# A helical minibinder against a DUF2541 family protein

A phenylalanine sits on a β-strand of a DUF2541 family protein from Alphaproteobacteria, its aromatic ring next in sequence to a charged aspartate. This protein is the target for a 78-residue minibinder.

Target sequence: MVPKSLVPAFLGFALGVAATAPAAAQQVDFLGSRMVADLSETDVIQADGAERYTAVRLCVAQRAVHFRDLDVFFANGGHQDSIVRLEIPAGDCTRWIDLRGGARNIDRIVMRYDTLVNMGVQAEVSAYGRR

Starting binder sequence: DFLDRNYRRQRRRARRHFSDAELRLLDRAFRKMKRELRRAYGPDPSLEQQIVFFRNFHRDHMNPSNPGAKEKLRAYLQ

The predicted pose of the binder on its target:
């Protein structure tokens, strides 16, 4: 898991050095998943909206997926587009994508793909939120 | 705890598609999956190991977009 937290050192040691926060155990939630249908260009992962997240990540299993973009819809009606034009191999994930405005409640994630043609095992896309 | 927290969250959503009896089967299956994870990686699996096991468990037994999920659930518990 890729940690991102930094905590500065406090006055007790009087060293004046910016402390790198240890890689804290991240609070990561599973938001949902979709099996990608042949020729599907768009899928939606519905989240429950109950928790706030600072970032999201998509992971791919079974077959590679070529994403065009993803759009995170927030519970308050706003949304955030990210242009992600890259292939994610099976077994890999996108980087953590920070959400604008701090910790946000997520309604749904809309994923858009380049056209897929497959004759077998479907790709699985799963979404995770970092608290 | 990633596993228990996210199982509770997904179990709540599963109530829309699973009877009470089927939810009890899911509870048994979840406990079995945790035992398998512990056998594979010991008492303190990494977050990544937990994610892979939970993702597969959800896909196979809980995900409403998997049409065979209930059949696979029953087979898993045999």
């Amino acid at each position: 898991m890729v940690p991102k937290s930094l905590v500065p050192a406090f006055l007790g040691f009087a060293l004046g050095v910016a402390a790198t926060a240890p890689a804290a155990a991240q609070q990561v939630d599973f938001l949902g998943s979709r099996m990608v249908a042949d020729l599907s260009e768009t899928d939606v992962i519905q989240a429950d909206g109950a928790e706030r997240y600072t970032a999201v990540r998509l992971c791919v299993a079974q077959r590679a997926v070529h994403f065009r973009d993803l759009d995170v819809f927030f519970a308050n009606g706003g949304h955030q587009d990210s242009i992600v034009r890259l292939e994610i191999p099976a077994g890999d994930c996108t980087r953590w994508i920070d959400l604008r405005g701090g910790a946000r409640n997520i309604d749904r994630i809309v994923m858009r793909y380049d056209t897929l043609v497959n004759m077998g095992v479907q790709a699985e896309v799963s979404a995770y939120g970092r608290r | 705890d990633f596993l228990d927290r996210n199982y509770r969250r997904q179990r709540r959503r599963a109530r829309r598609h699973f009877s009470d009896a089927e939810l009890r089967l899911l509870d048994r299956a979840f406990r079995k999956m945790k035992r398998e994870l512990r056998r594979a990686y010991g008492p303190d699996p990494s977050l990544e190991q937990q994610i892979v096991f939970f993702r597969n468990f959800h896909r196979d037994h809980m995900n409403p977009s998997n049409p065979g999920a209930k059949e696979k659930l029953r087979a898993y518990l045999q």

The phenylalanine is the target's Phe30, and the binder addresses the surrounding site mainly with its first and third helices. All structures and effects on binding described here come from computational prediction, not from measurement. Each candidate carries one substitution in the binder and is compared with the working design, the best sequence up to that point.

## 1. Phe54→Lys

Were the binder to take on Phe54→Lys, the predicted result would be a large loss of binding. Phe54, in helix 3, lies against the target's Phe30, whereas the lysine candidate cannot be placed on the target with confidence. Replacing a nonpolar ring with a charge probably spoils that packing. Phe54 stays.

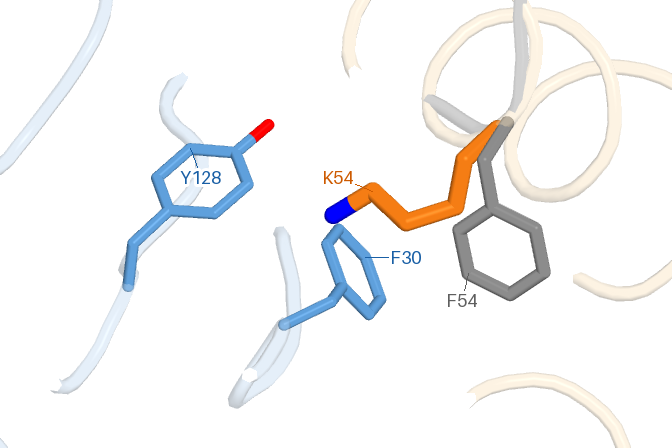
Phe54→Lys overlaid on the earlier pose near target Phe30 and Tyr128, with the old side chain gray, the new one orange and target residues blue. Here and below, any dashes link polar atoms that lie close in one sampled model; a bond that most other predictions lack is treated as absent in the text.

## 2. Leu47→Gly

Introducing Leu47→Gly into the binder lowers its predicted affinity. Leu47, in helix 3, rests on the target's Val28, while glycine only grazes the target's Ala25. New contacts elsewhere, including hydrogen bonds to the backbone of target Ser33 and Met35, do not make up the difference. Glycine offers no side chain for packing and may also loosen the helix. Leucine is kept.

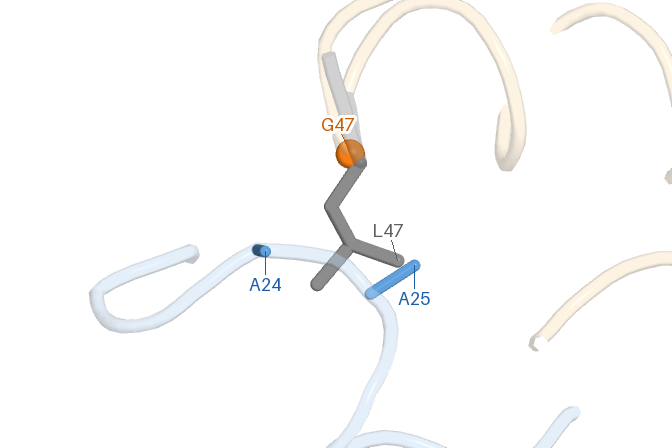
Leu47→Gly near target Ala24 and Ala25, with the old binder overlaid on the new pose.

## 3. Arg13→Leu

Predicted binding by the Arg13→Leu candidate surpasses that of the working design. Arg13, in helix 1, donates hydrogen bonds to the backbone of target Leu31 and Gln46; leucine instead packs against target Asp48. Nearby, the binder's Gln10 takes up bonding to the Leu31 backbone, Asn6 bonds to target Asp29, and Arg12 forms a salt bridge with Asp48. The compact, helix-favoring leucine may let its neighbors do the polar work. Leu13 enters the working design.

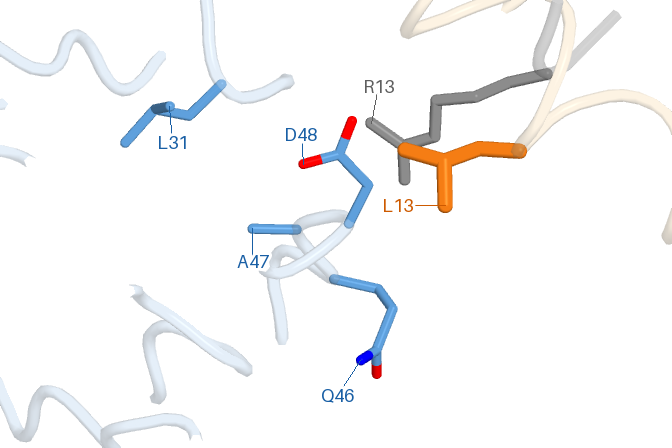
Arg13→Leu beside target Leu31, Gln46, Ala47 and Asp48.

## 4. Gln10→Arg

With Gln10→Arg, the expected result is a loss of binding. Arginine preserves this helix 1 position's contacts with target Phe30 and the Leu31 backbone, and adds a hydrogen bond to the backbone of target Gln46. Farther away, the binder's Arg59 loses its salt bridge to target Glu124. The local contacts do not explain the decline, and Gln10 remains.

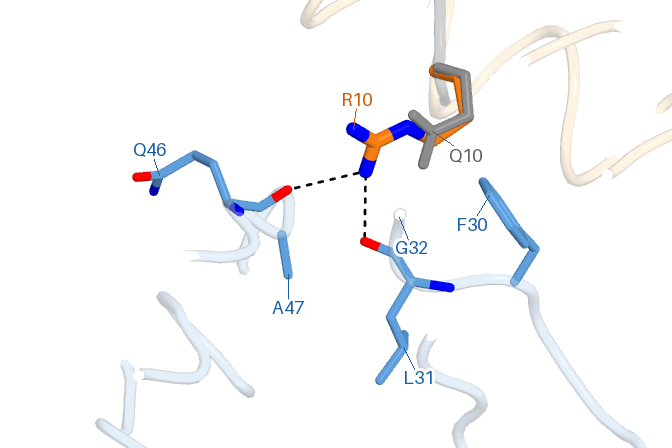
Gln10→Arg among target Phe30, Leu31, Gly32, Gln46 and Ala47.

## 5. Ile51→Phe

Introducing Ile51→Phe sharply lowers the computed affinity. Ile51, in helix 3, packs against the target's Tyr128, but phenylalanine makes only a glancing contact with target Ala25. The pose shifts, and the binder's Arg5 loses its packing on target Asp29 and its salt bridge to Glu51. The ring is probably too bulky for the space that isoleucine fills, so the substitution is dropped.

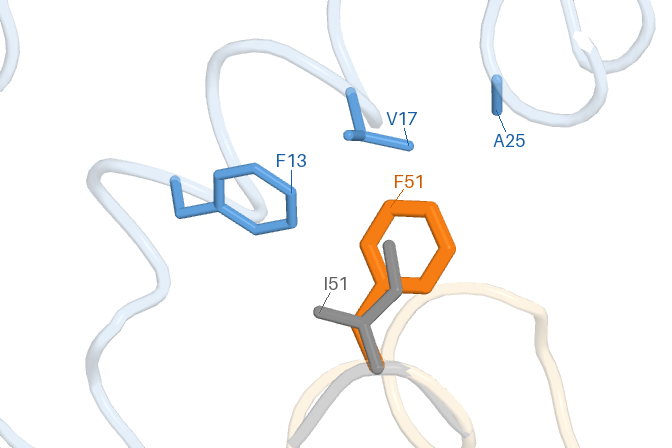
Ile51→Phe near target Phe13, Val17 and Ala25, with the old binder overlaid on the new pose.

## 6. Phe54→Met

The Phe54→Met candidate trails the working design in predicted binding. Methionine still lies against target Phe30, but the binder loses the hydrogen bond from Asn6 to target Asp29 and the salt bridge from Arg9 to target Asp48. A flexible nonpolar chain seems only a partial replacement for a flat, rigid ring. Phe54 is retained.

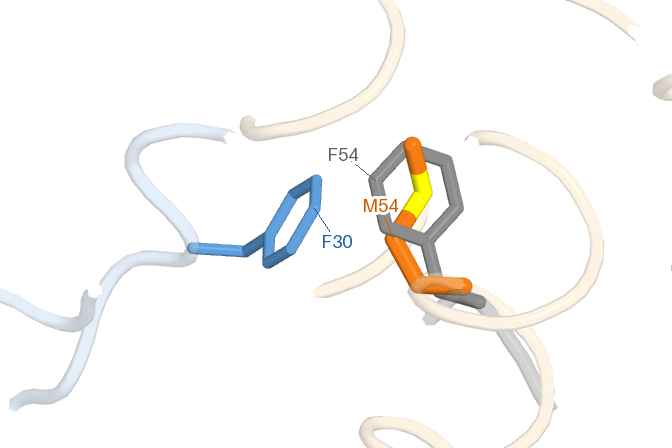
Phe54→Met against target Phe30.

## 7. Arg55→Ile

Were the binder to adopt Arg55→Ile, a large loss of binding would be expected. Arg55, in helix 3, extends across target Phe30 and Ser126; isoleucine reaches only Phe30. The pose moves, separating the binder's Ile51 from target Tyr128 and breaking the hydrogen bond from its His58 to target Ser33. A short, branched side chain apparently cannot supply arginine's reach. Arg55 stays.

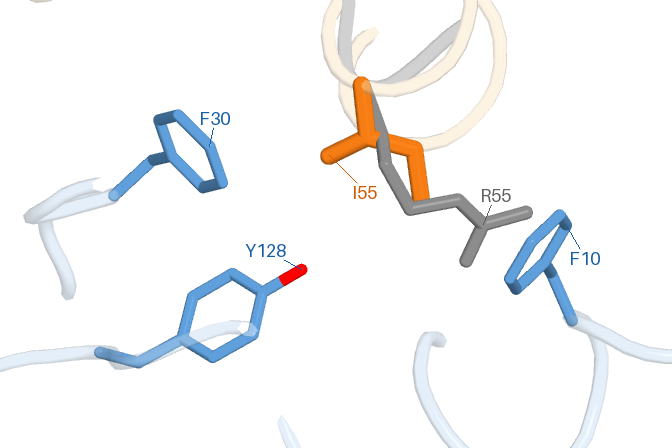
Arg55→Ile near target Phe10, Phe30 and Tyr128, with the old binder overlaid on the new pose.

## 8. Phe2→Leu

Introducing Phe2→Leu greatly lowers the predicted affinity. At the start of helix 1, Phe2 covers target Val28 and Asp29, which leucine scarcely reaches. The binder's Arg9 gains a salt bridge to Asp29, but its Arg5 loses the one to target Glu51. The larger ring may help seat this end of the helix, and it is kept.

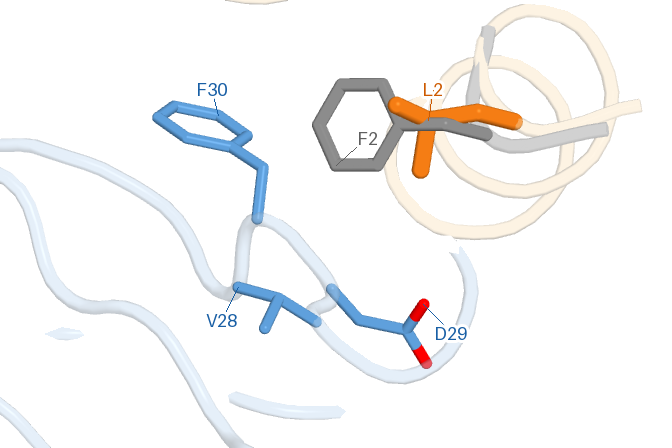
Phe2→Leu beside target Val28, Asp29 and Phe30.

## 9. Asn66→Ile

Modelled binding by the Asn66→Ile candidate resembles that of the working design. Asn66, in a loop after helix 3, has no persistent contact with the target. Isoleucine finds a nonpolar partner in target Met35, but hydrogen bonds from the binder's His58 to target Ser33 and from its Ser65 to the Met35 backbone disappear. Gains and losses may cancel, and Asn66 remains.

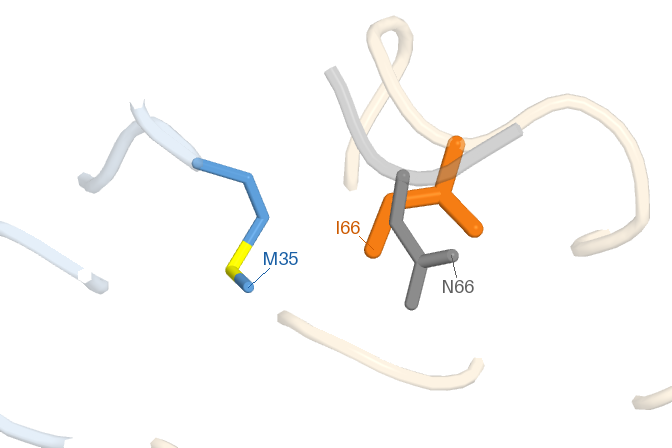
Asn66→Ile next to target Met35.

## 10. Leu47→Lys

If the binder takes on Leu47→Lys, the predicted result is weaker binding. In the current working design, Leu47 rests on target Ala25, whereas lysine merely brushes target Gln26. The salt bridge between binder Arg9 and target Asp48 is also lost. Together with the glycine candidate, this suggests that the position needs nonpolar bulk. Leucine stays.

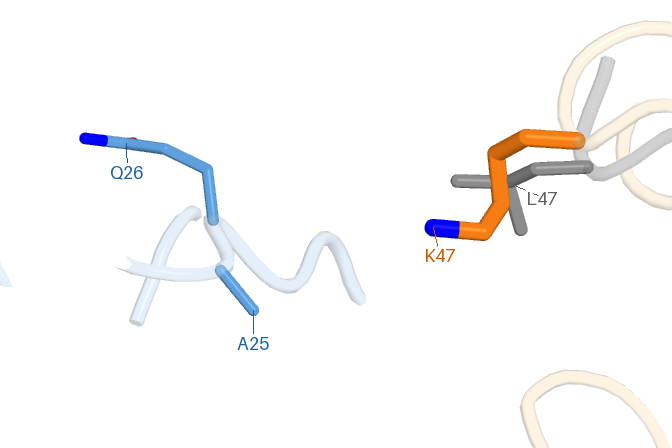
Leu47→Lys near target Ala25 and Gln26.

## 11. Arg55→Met

Introducing Arg55→Met reduces the computed affinity. The pose shifts, and methionine leaves target Phe30 to lie against Cys59, Val60, Ala61, Glu124 and Ser126. The binder's Arg5 meanwhile loses its hold on target Asp29 and Glu51. Methionine's length may explain why it costs less than isoleucine, but neither preserves the pose, so arginine's charged tip may matter too. Arg55 is kept.

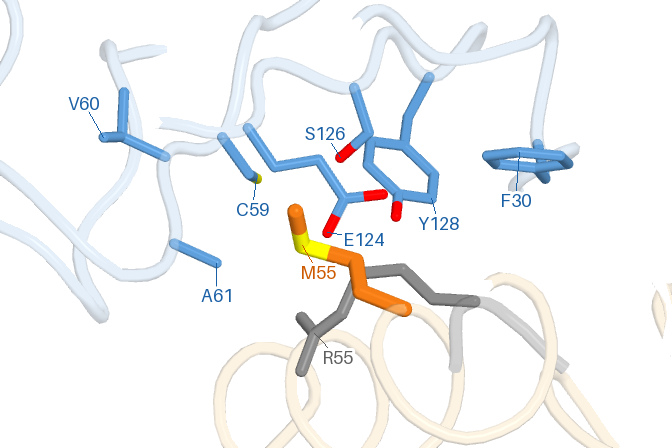
Arg55→Met among target Phe30, Cys59, Val60, Ala61, Glu124, Ser126 and Tyr128.

## 12. Arg9→Phe

The Arg9→Phe candidate falls behind the working design in predicted binding. Arg9, in helix 1, forms a salt bridge with target Asp48 and hydrogen bonds with target Tyr53 and the Phe30 backbone. Phenylalanine trades these for packing on target Leu31, Ala47 and Ala50, and the binder's Arg12 also loses its bridge to Asp48. Nonpolar contact appears to be poor compensation beside this acidic patch. Arg9 remains.

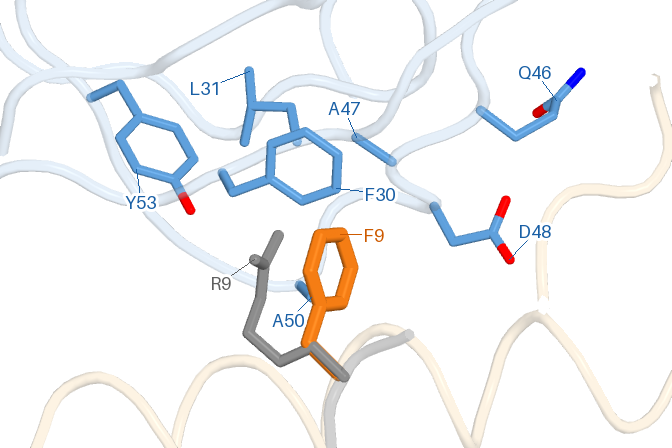
Arg9→Phe near target Phe30, Leu31, Ala47, Asp48, Ala50 and Tyr53.

## 13. His58→Tyr

Were the binder to take on His58→Tyr, the predicted result would be an improvement in binding. His58, in helix 3, touches target Phe30 and hydrogen bonds to Ser33. Tyrosine gives up that bond but spreads across Phe30, Gly32 and Ser33. Elsewhere, the salt bridge from binder Arg9 moves from target Asp48 to Asp29, and the one from binder Arg59 to target Glu124 is lost. Glycine leaves the strand exposed, which probably suits the larger ring. Tyr58 joins Leu13 in the working design.

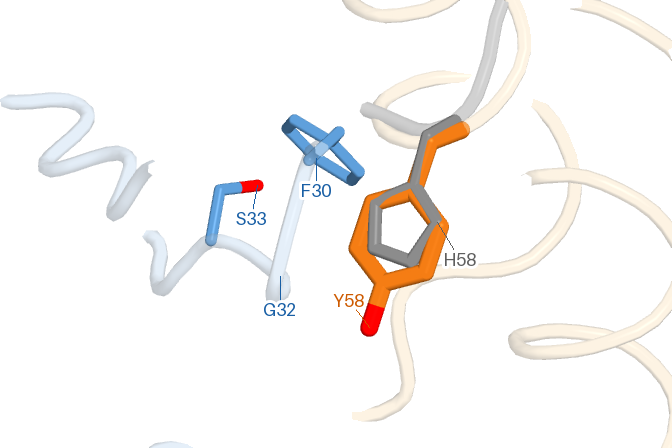
His58→Tyr against target Phe30, Gly32 and Ser33.

## 14. Gln49→Ala

Introducing Gln49→Ala leaves the predicted affinity about the same. Neither side chain makes a lasting contact with the target from this position in helix 3, and alanine is readily accommodated in helices. With no clear gain, Gln49 is retained.

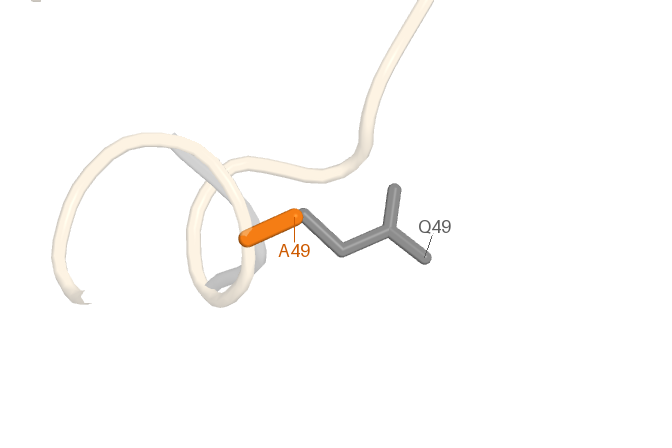
Gln49→Ala, with no target residue close enough to be drawn.

## 15. Arg9→Glu

Predicted binding by the Arg9→Glu candidate falls far below that of the working design. Arg9 now lies against target Asp29 and Asp48, forming a salt bridge with the former. Glutamate puts a negative charge close to both, and to target Glu51. Repulsion is the likely reason this costs more than the neutral phenylalanine does. Arg9 stays.

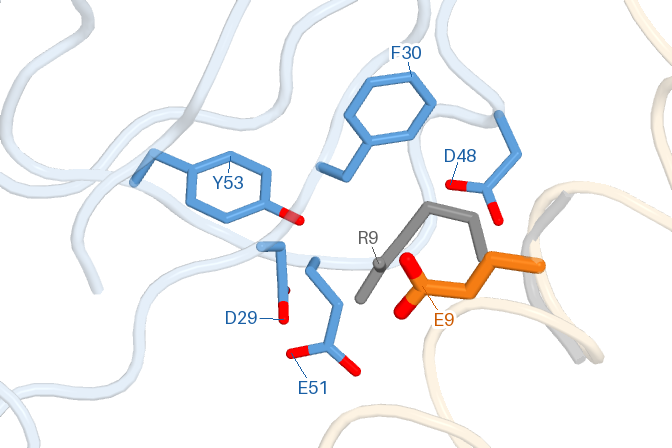
Arg9→Glu among target Asp29, Phe30, Asp48, Glu51 and Tyr53.

## 16. Phe54→Ala

With Phe54→Ala, the expected result is a large loss of binding. Alanine hardly reaches target Phe30, and the binder's Arg5 loses its contacts with target Asp29 and Glu51. The lysine, methionine and alanine candidates together suggest that this position needs both size and nonpolar character, best supplied by the ring. Phe54 is kept.

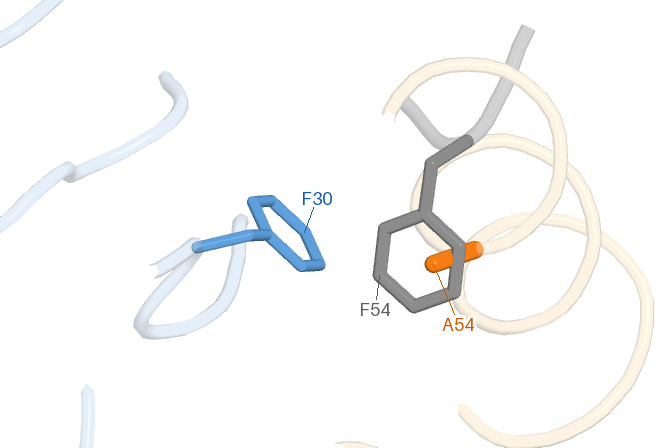
Phe54→Ala opposite target Phe30.

## The final design and what the target asks of a binder

The best design carries Arg13→Leu and His58→Tyr, and it is predicted to bind far better than the starting sequence, with a confidently modelled interface.

Final binder sequence: DFLDRNYRRQRRLARRHFSDAELRLLDRAFRKMKRELRRAYGPDPSLEQQIVFFRNFYRDHMNPSNPGAKEKLRAYLQ

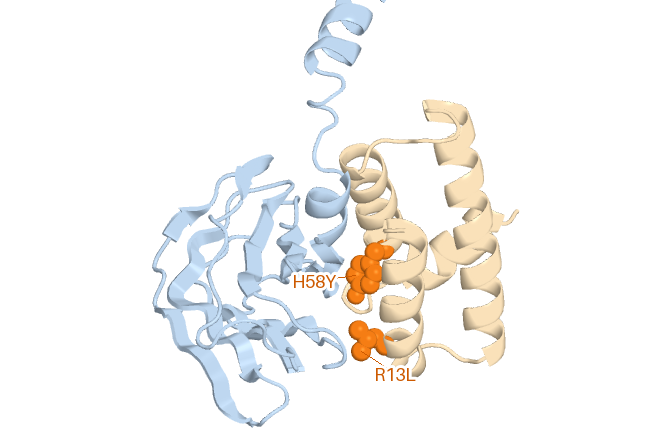
The whole final complex, with the target pale blue, the binder pale orange and the side chains that differ from the start shown as orange spheres.

The predictions favor a binder that surrounds the target's Phe30. Binder positions 54 and 58 do best with aromatic rings, phenylalanine against Phe30 and tyrosine extending over Gly32 and Ser33, while position 55 favors the long side chain of arginine. Beside this cluster, aliphatic residues suit binder positions 47 and 51, with leucine on target Ala25 and isoleucine on Tyr128. Phenylalanine is also preferred to leucine at position 2, although it is not among the final model's contacts.

The target's acidic patch of Asp29, Asp48 and Glu51 favors positive partners, supplied by the binder's Arg5, Arg9 and Arg12, though only Arg9 is tested directly. That preference is local: glutamine at position 10 and leucine at position 13 both outperform arginine in the predictions. Positions 49 and 66 tolerate the substitutions tried.

The predictions argue against a negative charge or a nonpolar ring at position 9, lysine or lost bulk at 47 and 54, a bulky ring at 51, and shorter nonpolar replacements at 55. They also warn against judging a substitution by its new contacts alone, since a local gain can come with a shifted pose or lost interactions elsewhere.